Researcher: The target is a DUF2250 domain-containing protein from Nanoarchaeota, with this sequence: MKDEEIKLLAKLLSTDPDYLKIMEHLKIANVDYIKNINKYTKIDIDKIQKIILELLDLKIVEEVHLKTVKRTTARLKKQFQVRMHHTYYRLTNLGKLVYRYLRDSK

The starting nanobody is: EVQLVESGGGLVQPGGSLTLSCAASGFTFSNSTMAWYRQAPGKKRELVAYITDGGNADYMKSVKGRFTISRDNAKNSVYLQMNSLRAEDTAVYYCAAKDNVTLRRYWGQGTLVTVSS

Co-folded model of the target and the binder:
Amino acid sequence: MKDEEIKLLAKLLSTDPDYLKIMEHLKIANVDYIKNINKYTKIDIDKIQKIILELLDLKIVEEVHLKTVKRTTARLKKQFQVRMHHTYYRLTNLGKLVYRYLRDSK
Amino acid sequence: EVQLVESGGGLVQPGGSLTLSCAASGFTFSNSTMAWYRQAPGKKRELVAYITDGGNADYMKSVKGRFTISRDNAKNSVYLQMNSLRAEDTAVYYCAAKDNVTLRRYWGQGTLVTVSS
Repeated sequence: MKDEEIKLLAKLLSTDPDYLKIMEHLKIANVDYIKNINKYTKIDIDKIQKIILELLDLKIVEEVHLKTVKRTTARLKKQFQVRMHHTYYRLTNLGKLVYRYLRDSK
Repeated sequence: EVQLVESGGGLVQPGGSLTLSCAASGFTFSNSTMAWYRQAPGKKRELVAYITDGGNADYMKSVKGRFTISRDNAKNSVYLQMNSLRAEDTAVYYCAAKDNVTLRRYWGQGTLVTVSS
């Protein structure tokens, strides 16, 4: 049942390759904000914003509040400090499962 | 203003049939992917079926062969034909739309389906 829903949801998202691109970036980066997602994926910021809103509604992505983000490396610490004024997003547990099916169904 | 209005819910006995309808307005329906979700009491909302703007459809495994999603672009409507209904199909059913050009998503208010003896 849960696996069945995840597979169907992955098929729905596969109709546009930009979902995979954004979700793959978030998987690799762990947490990121929209302008940086634009930098690495080359997808228009407006489209990223709309896709992120959809993924938030589907519980595939979540907002990360600053006080819950742990600074564990100098690279993350520097990056986090420079981008404190941005909203950060990451994949949820559901999002990681959906990403795996979406990646594998190429 | 975008509206999605579901109808056709009700009380039906196990093994019965029911057709849900969703009338859409306020966006270009022919550019949309339409979906049905359902939520049983105390459960999370789950995707049941979708149909793309090109007419390609898919279903969750537990309803495949029993449910059919269809669309009528002339009437700006999407349908869910539900056959061989079971108690576990009892839920509030929600119509959802995604405009494939603007990427905006919309939800209806839901229609209750109760499958009971």

Modeller: Every structure and binding outcome here is a prediction, with no laboratory measurement behind it.

Researcher: Numbering straight along each chain, the first mutation is Y50->I, in the binder's CDR2. What happens?

Modeller: The starting design cannot be placed reliably on the target, so the tyrosine's partners are unknown. Predicted binding is weaker with isoleucine. Its placement is also uncertain, leaving no contacts to explain the drop. The starting design remains the template, the one we build on.

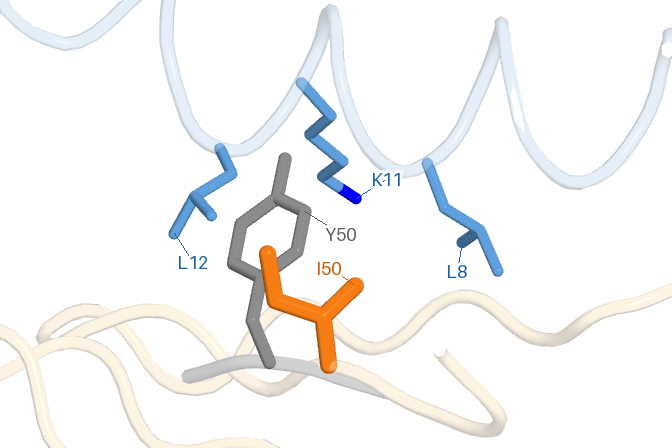
Y50->I is shown near target L8, K11 and L12, with the old side chain gray, the new one orange and target residues blue. In every panel, a dashed line is a polar contact in that particular model; the discussion ignores those that don't recur across predictions.

Researcher: What about Y59->L, another CDR2 tyrosine with unknown partners?

Modeller: It is predicted to boost binding, and this variant becomes the template. The binder now takes a defined position, with L59 just grazing target L8. Leucine may fit more easily than the bulkier ring, though so light a contact hardly explains the gain.

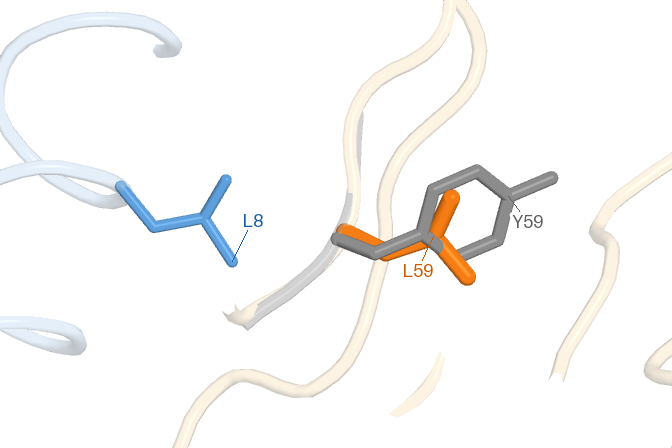
Y59->L is shown beside target L8.

Researcher: And if that leucine, which grazes target L8, changes by L59->F?

Modeller: The modelled interaction gets weaker, so L59 stays. The binder's placement becomes uncertain again. Since both aromatic residues trail leucine, the ring itself may be the obstacle, rather than tyrosine's hydroxyl.

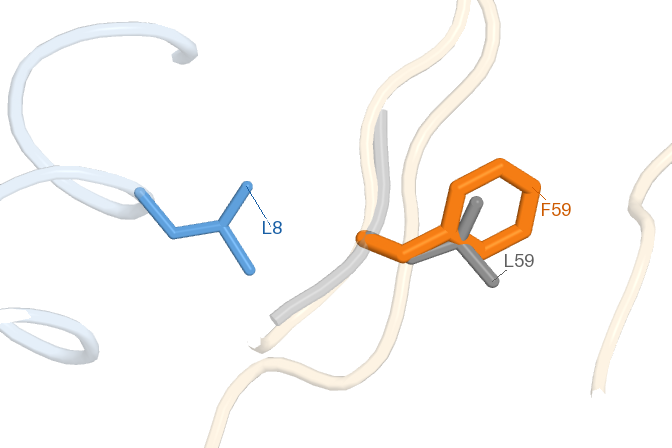
L59->F appears next to target L8.

Researcher: In the binder's CDR3, what does R105->V do?

Modeller: The arginine lies against target E54 and forms salt bridges with E54 and D57. Valine is predicted to destabilize the complex greatly, and no dependable arrangement emerges. A short, branched side chain probably lacks the reach to replace those interactions.

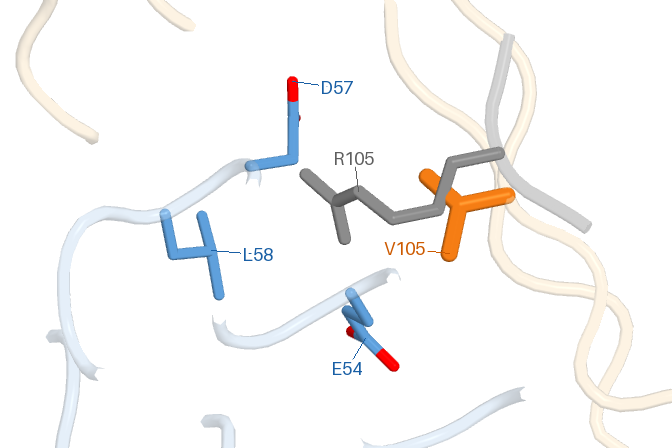
R105->V is drawn with target E54, D57 and L58.

Researcher: Binder Y50 rests against target L8, K11 and L12 in this template. How does Y50->S fare?

Modeller: It is far inferior by the score, and where it sits is unclear. Small, polar serine presumably cannot cover the target's leucines as a broad ring does.

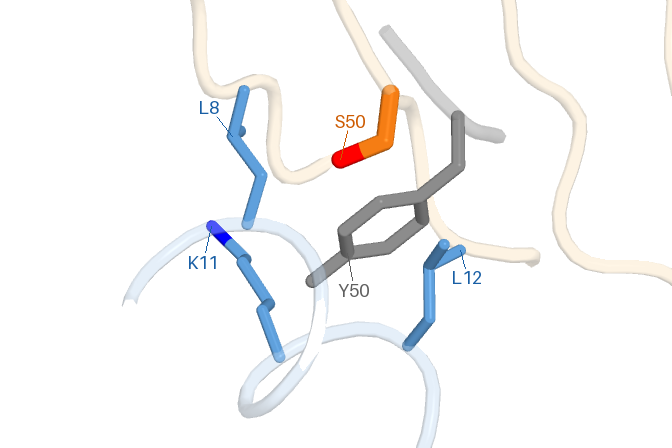
The view of Y50->S includes target L8, K11 and L12.

Researcher: What does R105->W do, replacing the binder arginine that pairs with target E54 and D57?

Modeller: Predicted binding is much stronger, and W105 joins the template. The tryptophan lies against target L12, E54, D57 and L58, with a hydrogen bond to E54 and a backbone hydrogen bond to D57. Its large ring system likely suits this mixed patch by covering leucines while still offering a polar group.

Nearby contacts shift too. Binder V101 takes over from T102 in making a backbone hydrogen bond to target K50, and binder L103 leaves target K47 for I51 and E54. Binder K61 no longer leans on target E4.

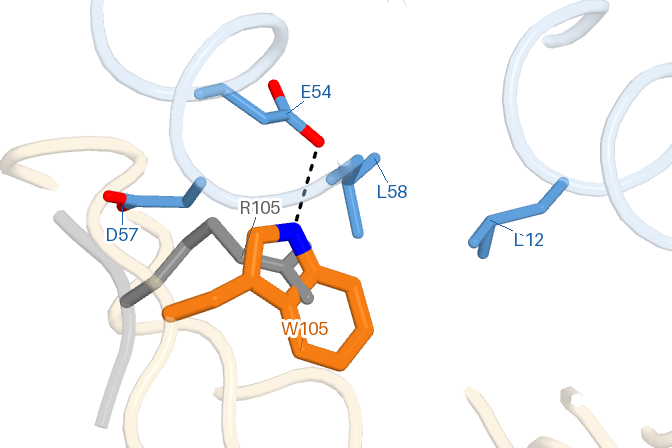
R105->W is shown among target L12, E54, D57 and L58.

Researcher: Next door, binder R104 touches target L53 and forms a salt bridge with D57. What follows from R104->A?

Modeller: The modelled interaction gets much weaker, and the binder has no trustworthy position. Alanine removes both the positive charge and the long chain, and either loss could matter.

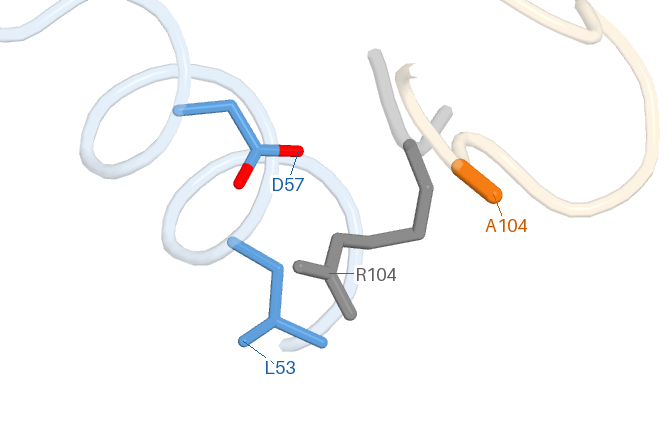
The R104->A variant is laid onto the earlier design's pose, near target L53 and D57.

Researcher: Binder T102, also in CDR3, only brushes target K50. How about T102->W?

Modeller: That is predicted to diminish binding sharply. Tryptophan still only skims target K50, while binder framework residue W107 loses contact with target D57 and L58. The added bulk may disturb the loop without finding a surface to cover.

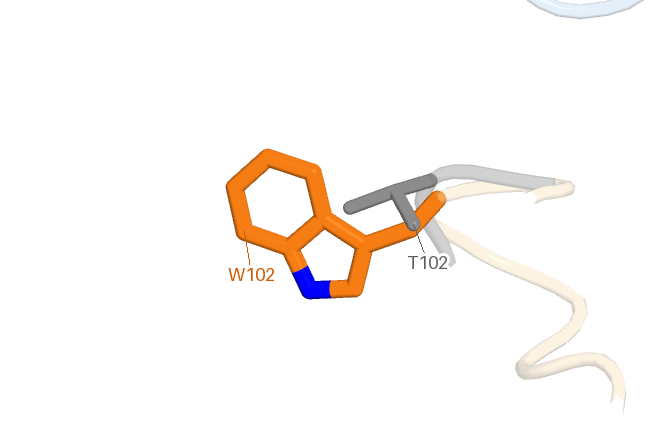
T102->W is shown with no target residue close enough to draw.

Researcher: W105->A replaces the binder ring that spans target L12, E54, D57 and L58. What is the result?

Modeller: Predicted binding is far weaker. Alanine holds no consistent contact, and binder K98, V101 and L103 lose interactions with target E54, K50 and I51, respectively. New framework contacts, including binder Y37 with target L58, do not compensate. The tryptophan seems to help seat the surrounding CDR3.

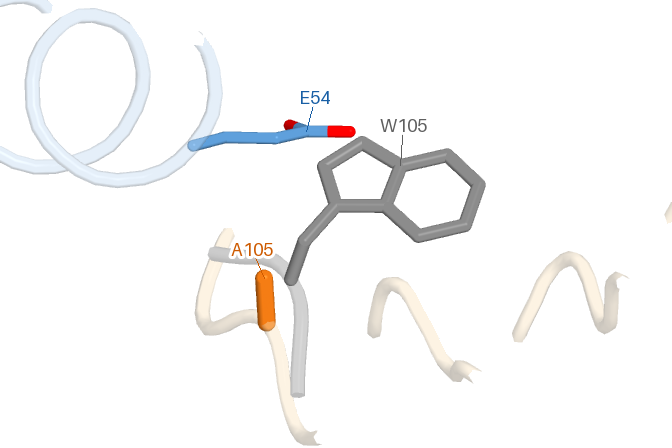
W105->A is shown near target E54, with the old binder laid onto the new pose.

Researcher: In CDR2, binder D58 contacts target L8 and makes a salt bridge with K11. What does D58->N change?

Modeller: It is predicted to destabilize the complex substantially. Asparagine touches target K11 and hydrogen bonds to it, but the salt bridge and L8 contact disappear. A like-charge encounter between binder K64 and target K11 also goes, without rescuing the variant. Because asparagine and aspartate are similar in size, the negative charge is probably what matters.

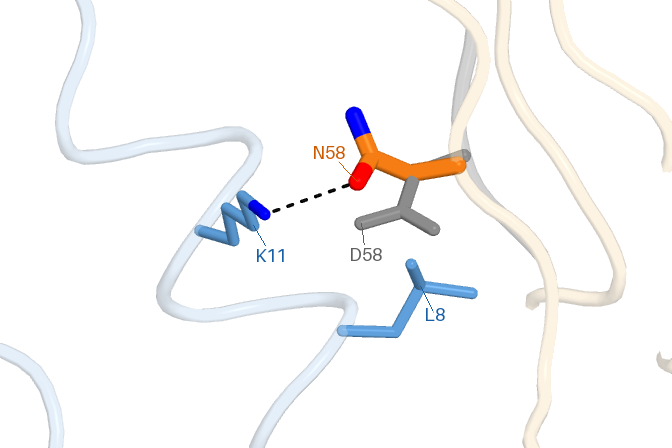
D58->N appears alongside target L8 and K11.

Researcher: Binder Y50 now lies on target L8 and L12. How does Y50->G compare?

Modeller: By the score it is far inferior to the template, and the complex has no reliable geometry. Glycine removes the side chain and loosens the backbone, so both lost coverage and added flexibility could contribute.

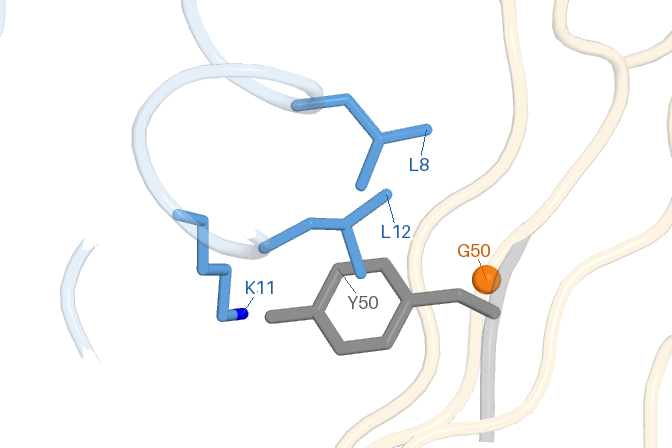
Y50->G is pictured with target L8, K11 and L12.

Researcher: And R104->H, at the binder arginine that meets target L53 and pairs with D57?

Modeller: Predicted binding is much weaker. Histidine finds no lasting partner, binder W105 loses its backbone hydrogen bond to target D57, and binder W107 parts from target D57 and L58. Histidine is shorter and mostly neutral, so, like alanine, it suggests that this position needs reach and positive charge.

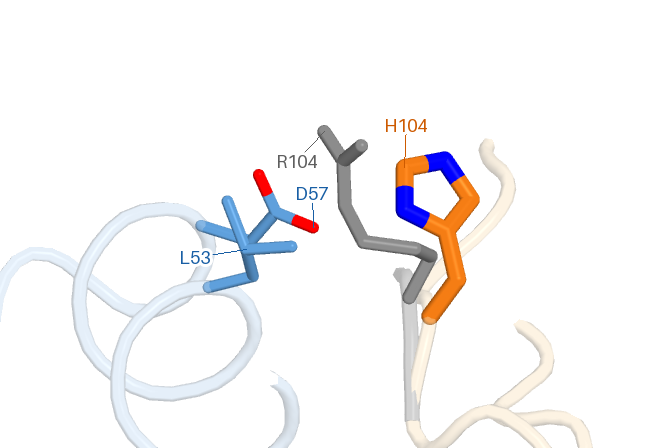
R104->H is drawn beside target L53 and D57.

Researcher: What if Y50->L puts leucine where the binder's tyrosine covers target L8 and L12?

Modeller: The modelled interaction gets far weaker, with the binder's position unresolved. A hydrophobic side chain alone is apparently insufficient here.

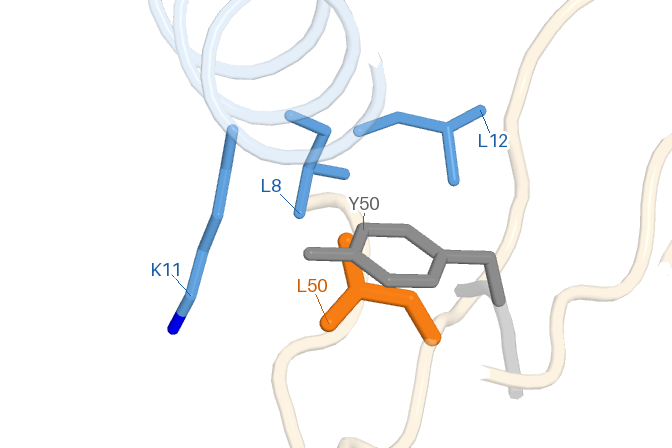
Y50->L is shown near target L8, K11 and L12.

Researcher: In CDR3, binder L103 sits against target K50, I51 and E54. What comes of L103->Y?

Modeller: This variant is superior by the score and becomes the template. Tyrosine touches the same target residues, so no new partner explains the gain. Its broader ring may fit better over target I51 and the carbon chains of K50 and E54.

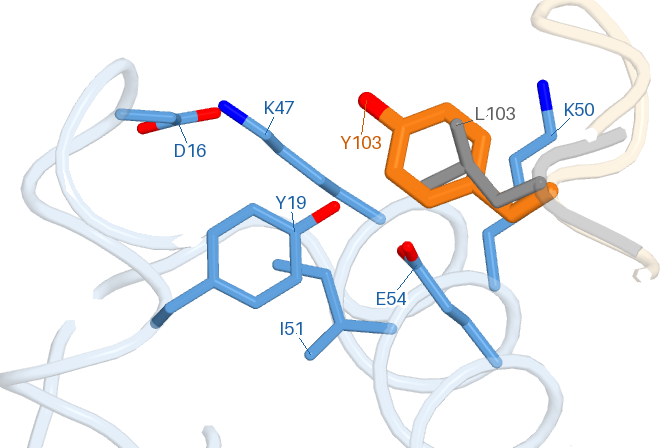
L103->Y is shown among target D16, Y19, K47, K50, I51 and E54.

Researcher: With Y103 in place, binder Y50 still covers target L8 and L12. What does Y50->L do in this template?

Modeller: Again it is predicted to diminish binding greatly. This time leucine has defined contacts, with target L8, K11 and L12. Binder K61 gains contact with target E4, while binder E46 and W107 lose target E5 and L58, respectively. The local contacts do not explain the drop, but tyrosine's shape may help set the angle of the whole binder.

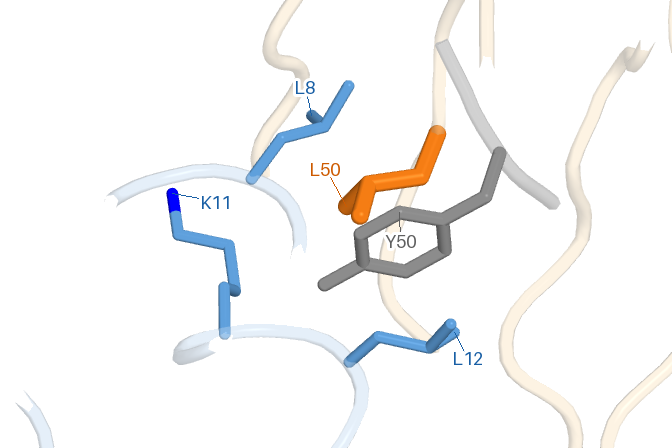
This view of Y50->L includes target L8, K11 and L12.

Researcher: How does W105->E fare, given the binder tryptophan's contacts with target L12, E54, D57 and L58?

Modeller: Glutamate is predicted to destabilize the complex severely. It touches target E54 but places negative charge near both E54 and D57, probably adding repulsion to the loss of the ring. Farther away, binder M60 loses contact with target E4, and binder K61 and S62 lose their backbone hydrogen bonds to it, although other framework contacts form.

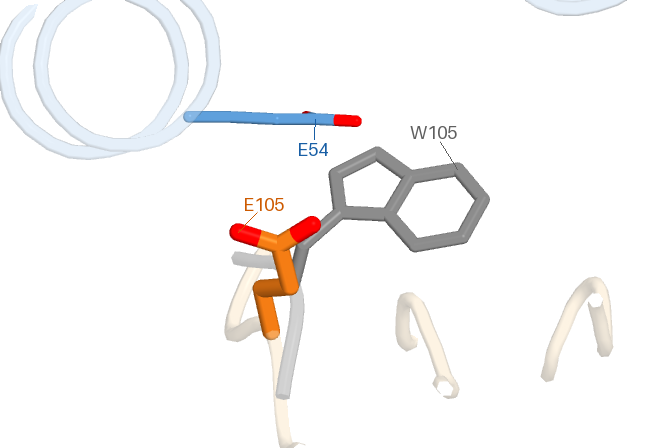
W105->E appears near target E54, with the old binder laid onto the new pose.

Researcher: What about D58->Y, where the binder's aspartate touches target L8 and pairs with K11?

Modeller: The variant is far inferior by the score and cannot be positioned with confidence. As with asparagine, losing the charge is a plausible cause, and the bulky ring may add crowding.

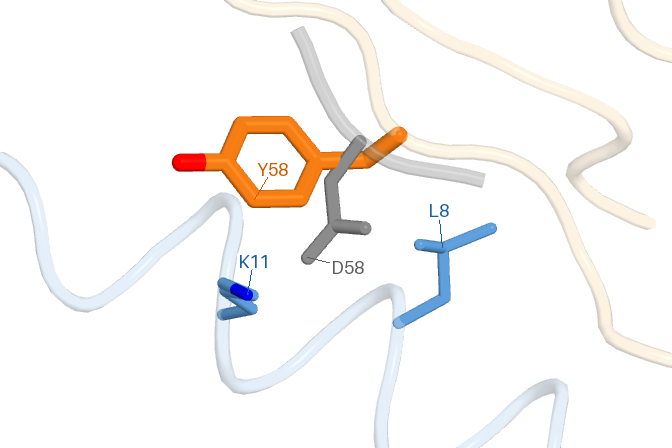
D58->Y is pictured beside target L8 and K11.

Researcher: W105->K puts a positive charge where the binder's ring meets target L12, E54, D57 and L58. How does that turn out?

Modeller: The modelled interaction gets much weaker. Lysine lies against target E54 and forms a salt bridge with it, but misses the leucines. Binder K98 and Y103 no longer rest on target E54 and I51, respectively. Gains elsewhere, including a salt bridge from binder R45 to target D57, do not offset this. Together with arginine, lysine suggests that matching charge here is worth less than tryptophan's broad coverage.

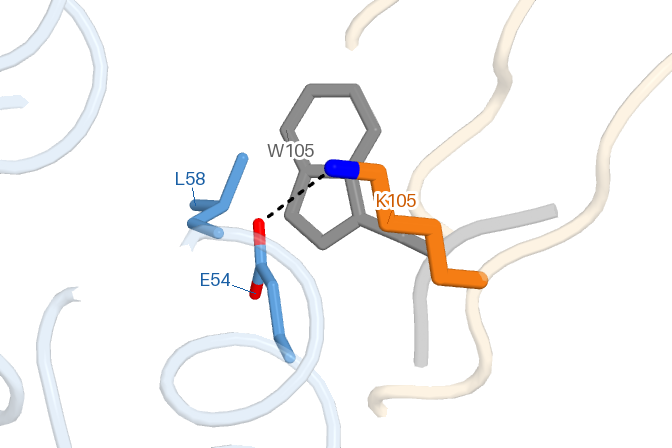
W105->K is shown near target E54 and L58, with the old binder laid onto the new pose.

Researcher: In CDR1, binder T33 makes only glancing contact with target L12. What does T33->Y do?

Modeller: Predicted binding is weaker, so T33 stays. Tyrosine settles against target L12 and hydrogen bonds to target T15. These contacts look favorable and do not account for the result, though accommodating the ring may carry a cost.

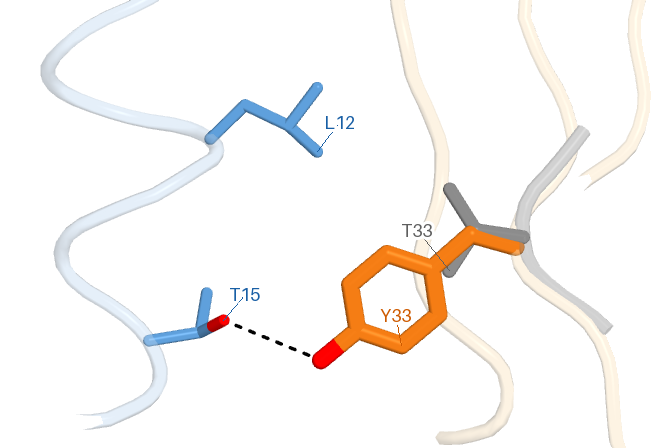
T33->Y is drawn with target L12 and T15.

Researcher: Which design comes out best overall?

Modeller: The one carrying Y59->L, R105->W and L103->Y. Its predicted binding is much stronger than the starting design's, and its interface is modelled with confidence. Its sequence is: EVQLVESGGGLVQPGGSLTLSCAASGFTFSNSTMAWYRQAPGKKRELVAYITDGGNADLMKSVKGRFTISRDNAKNSVYLQMNSLRAEDTAVYYCAAKDNVTYRWYWGQGTLVTVSS

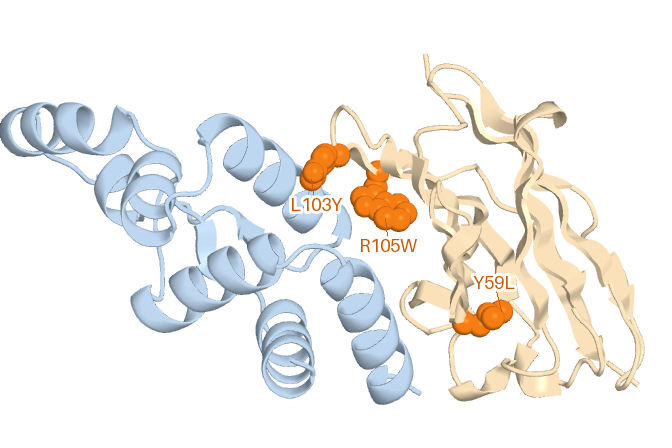
The whole final complex shows the target in pale blue, the binder in pale orange and the side chains that differ from the start as orange spheres.

Researcher: So what does this target want from a binder?

Modeller: The predictions favor aromatic rings over the hydrophobic parts of its helices, with charge pairs alongside. In the binder's CDR3, that means tryptophan at 105 spanning target L12, E54, D57 and L58, tyrosine at 103 over target K50, I51 and E54, and arginine at 104 reaching target D57. In CDR2, they favor tyrosine at 50 over target L8 and L12, aspartate at 58 paired with target K11, and leucine rather than a ring at 59.

Binder K98 also pairs with target E54, binder V101 makes a backbone hydrogen bond to target K50, and framework residues E46, L47, M60, K61, S62 and W107 extend the interface, though their preferences are untested.

The predictions argue against small or aliphatic replacements at binder 50, small or charged residues at 105, and removing the charge at 58 or 104. They also discourage large rings at the lightly engaged positions 33 and 102, even where a ring adds contacts.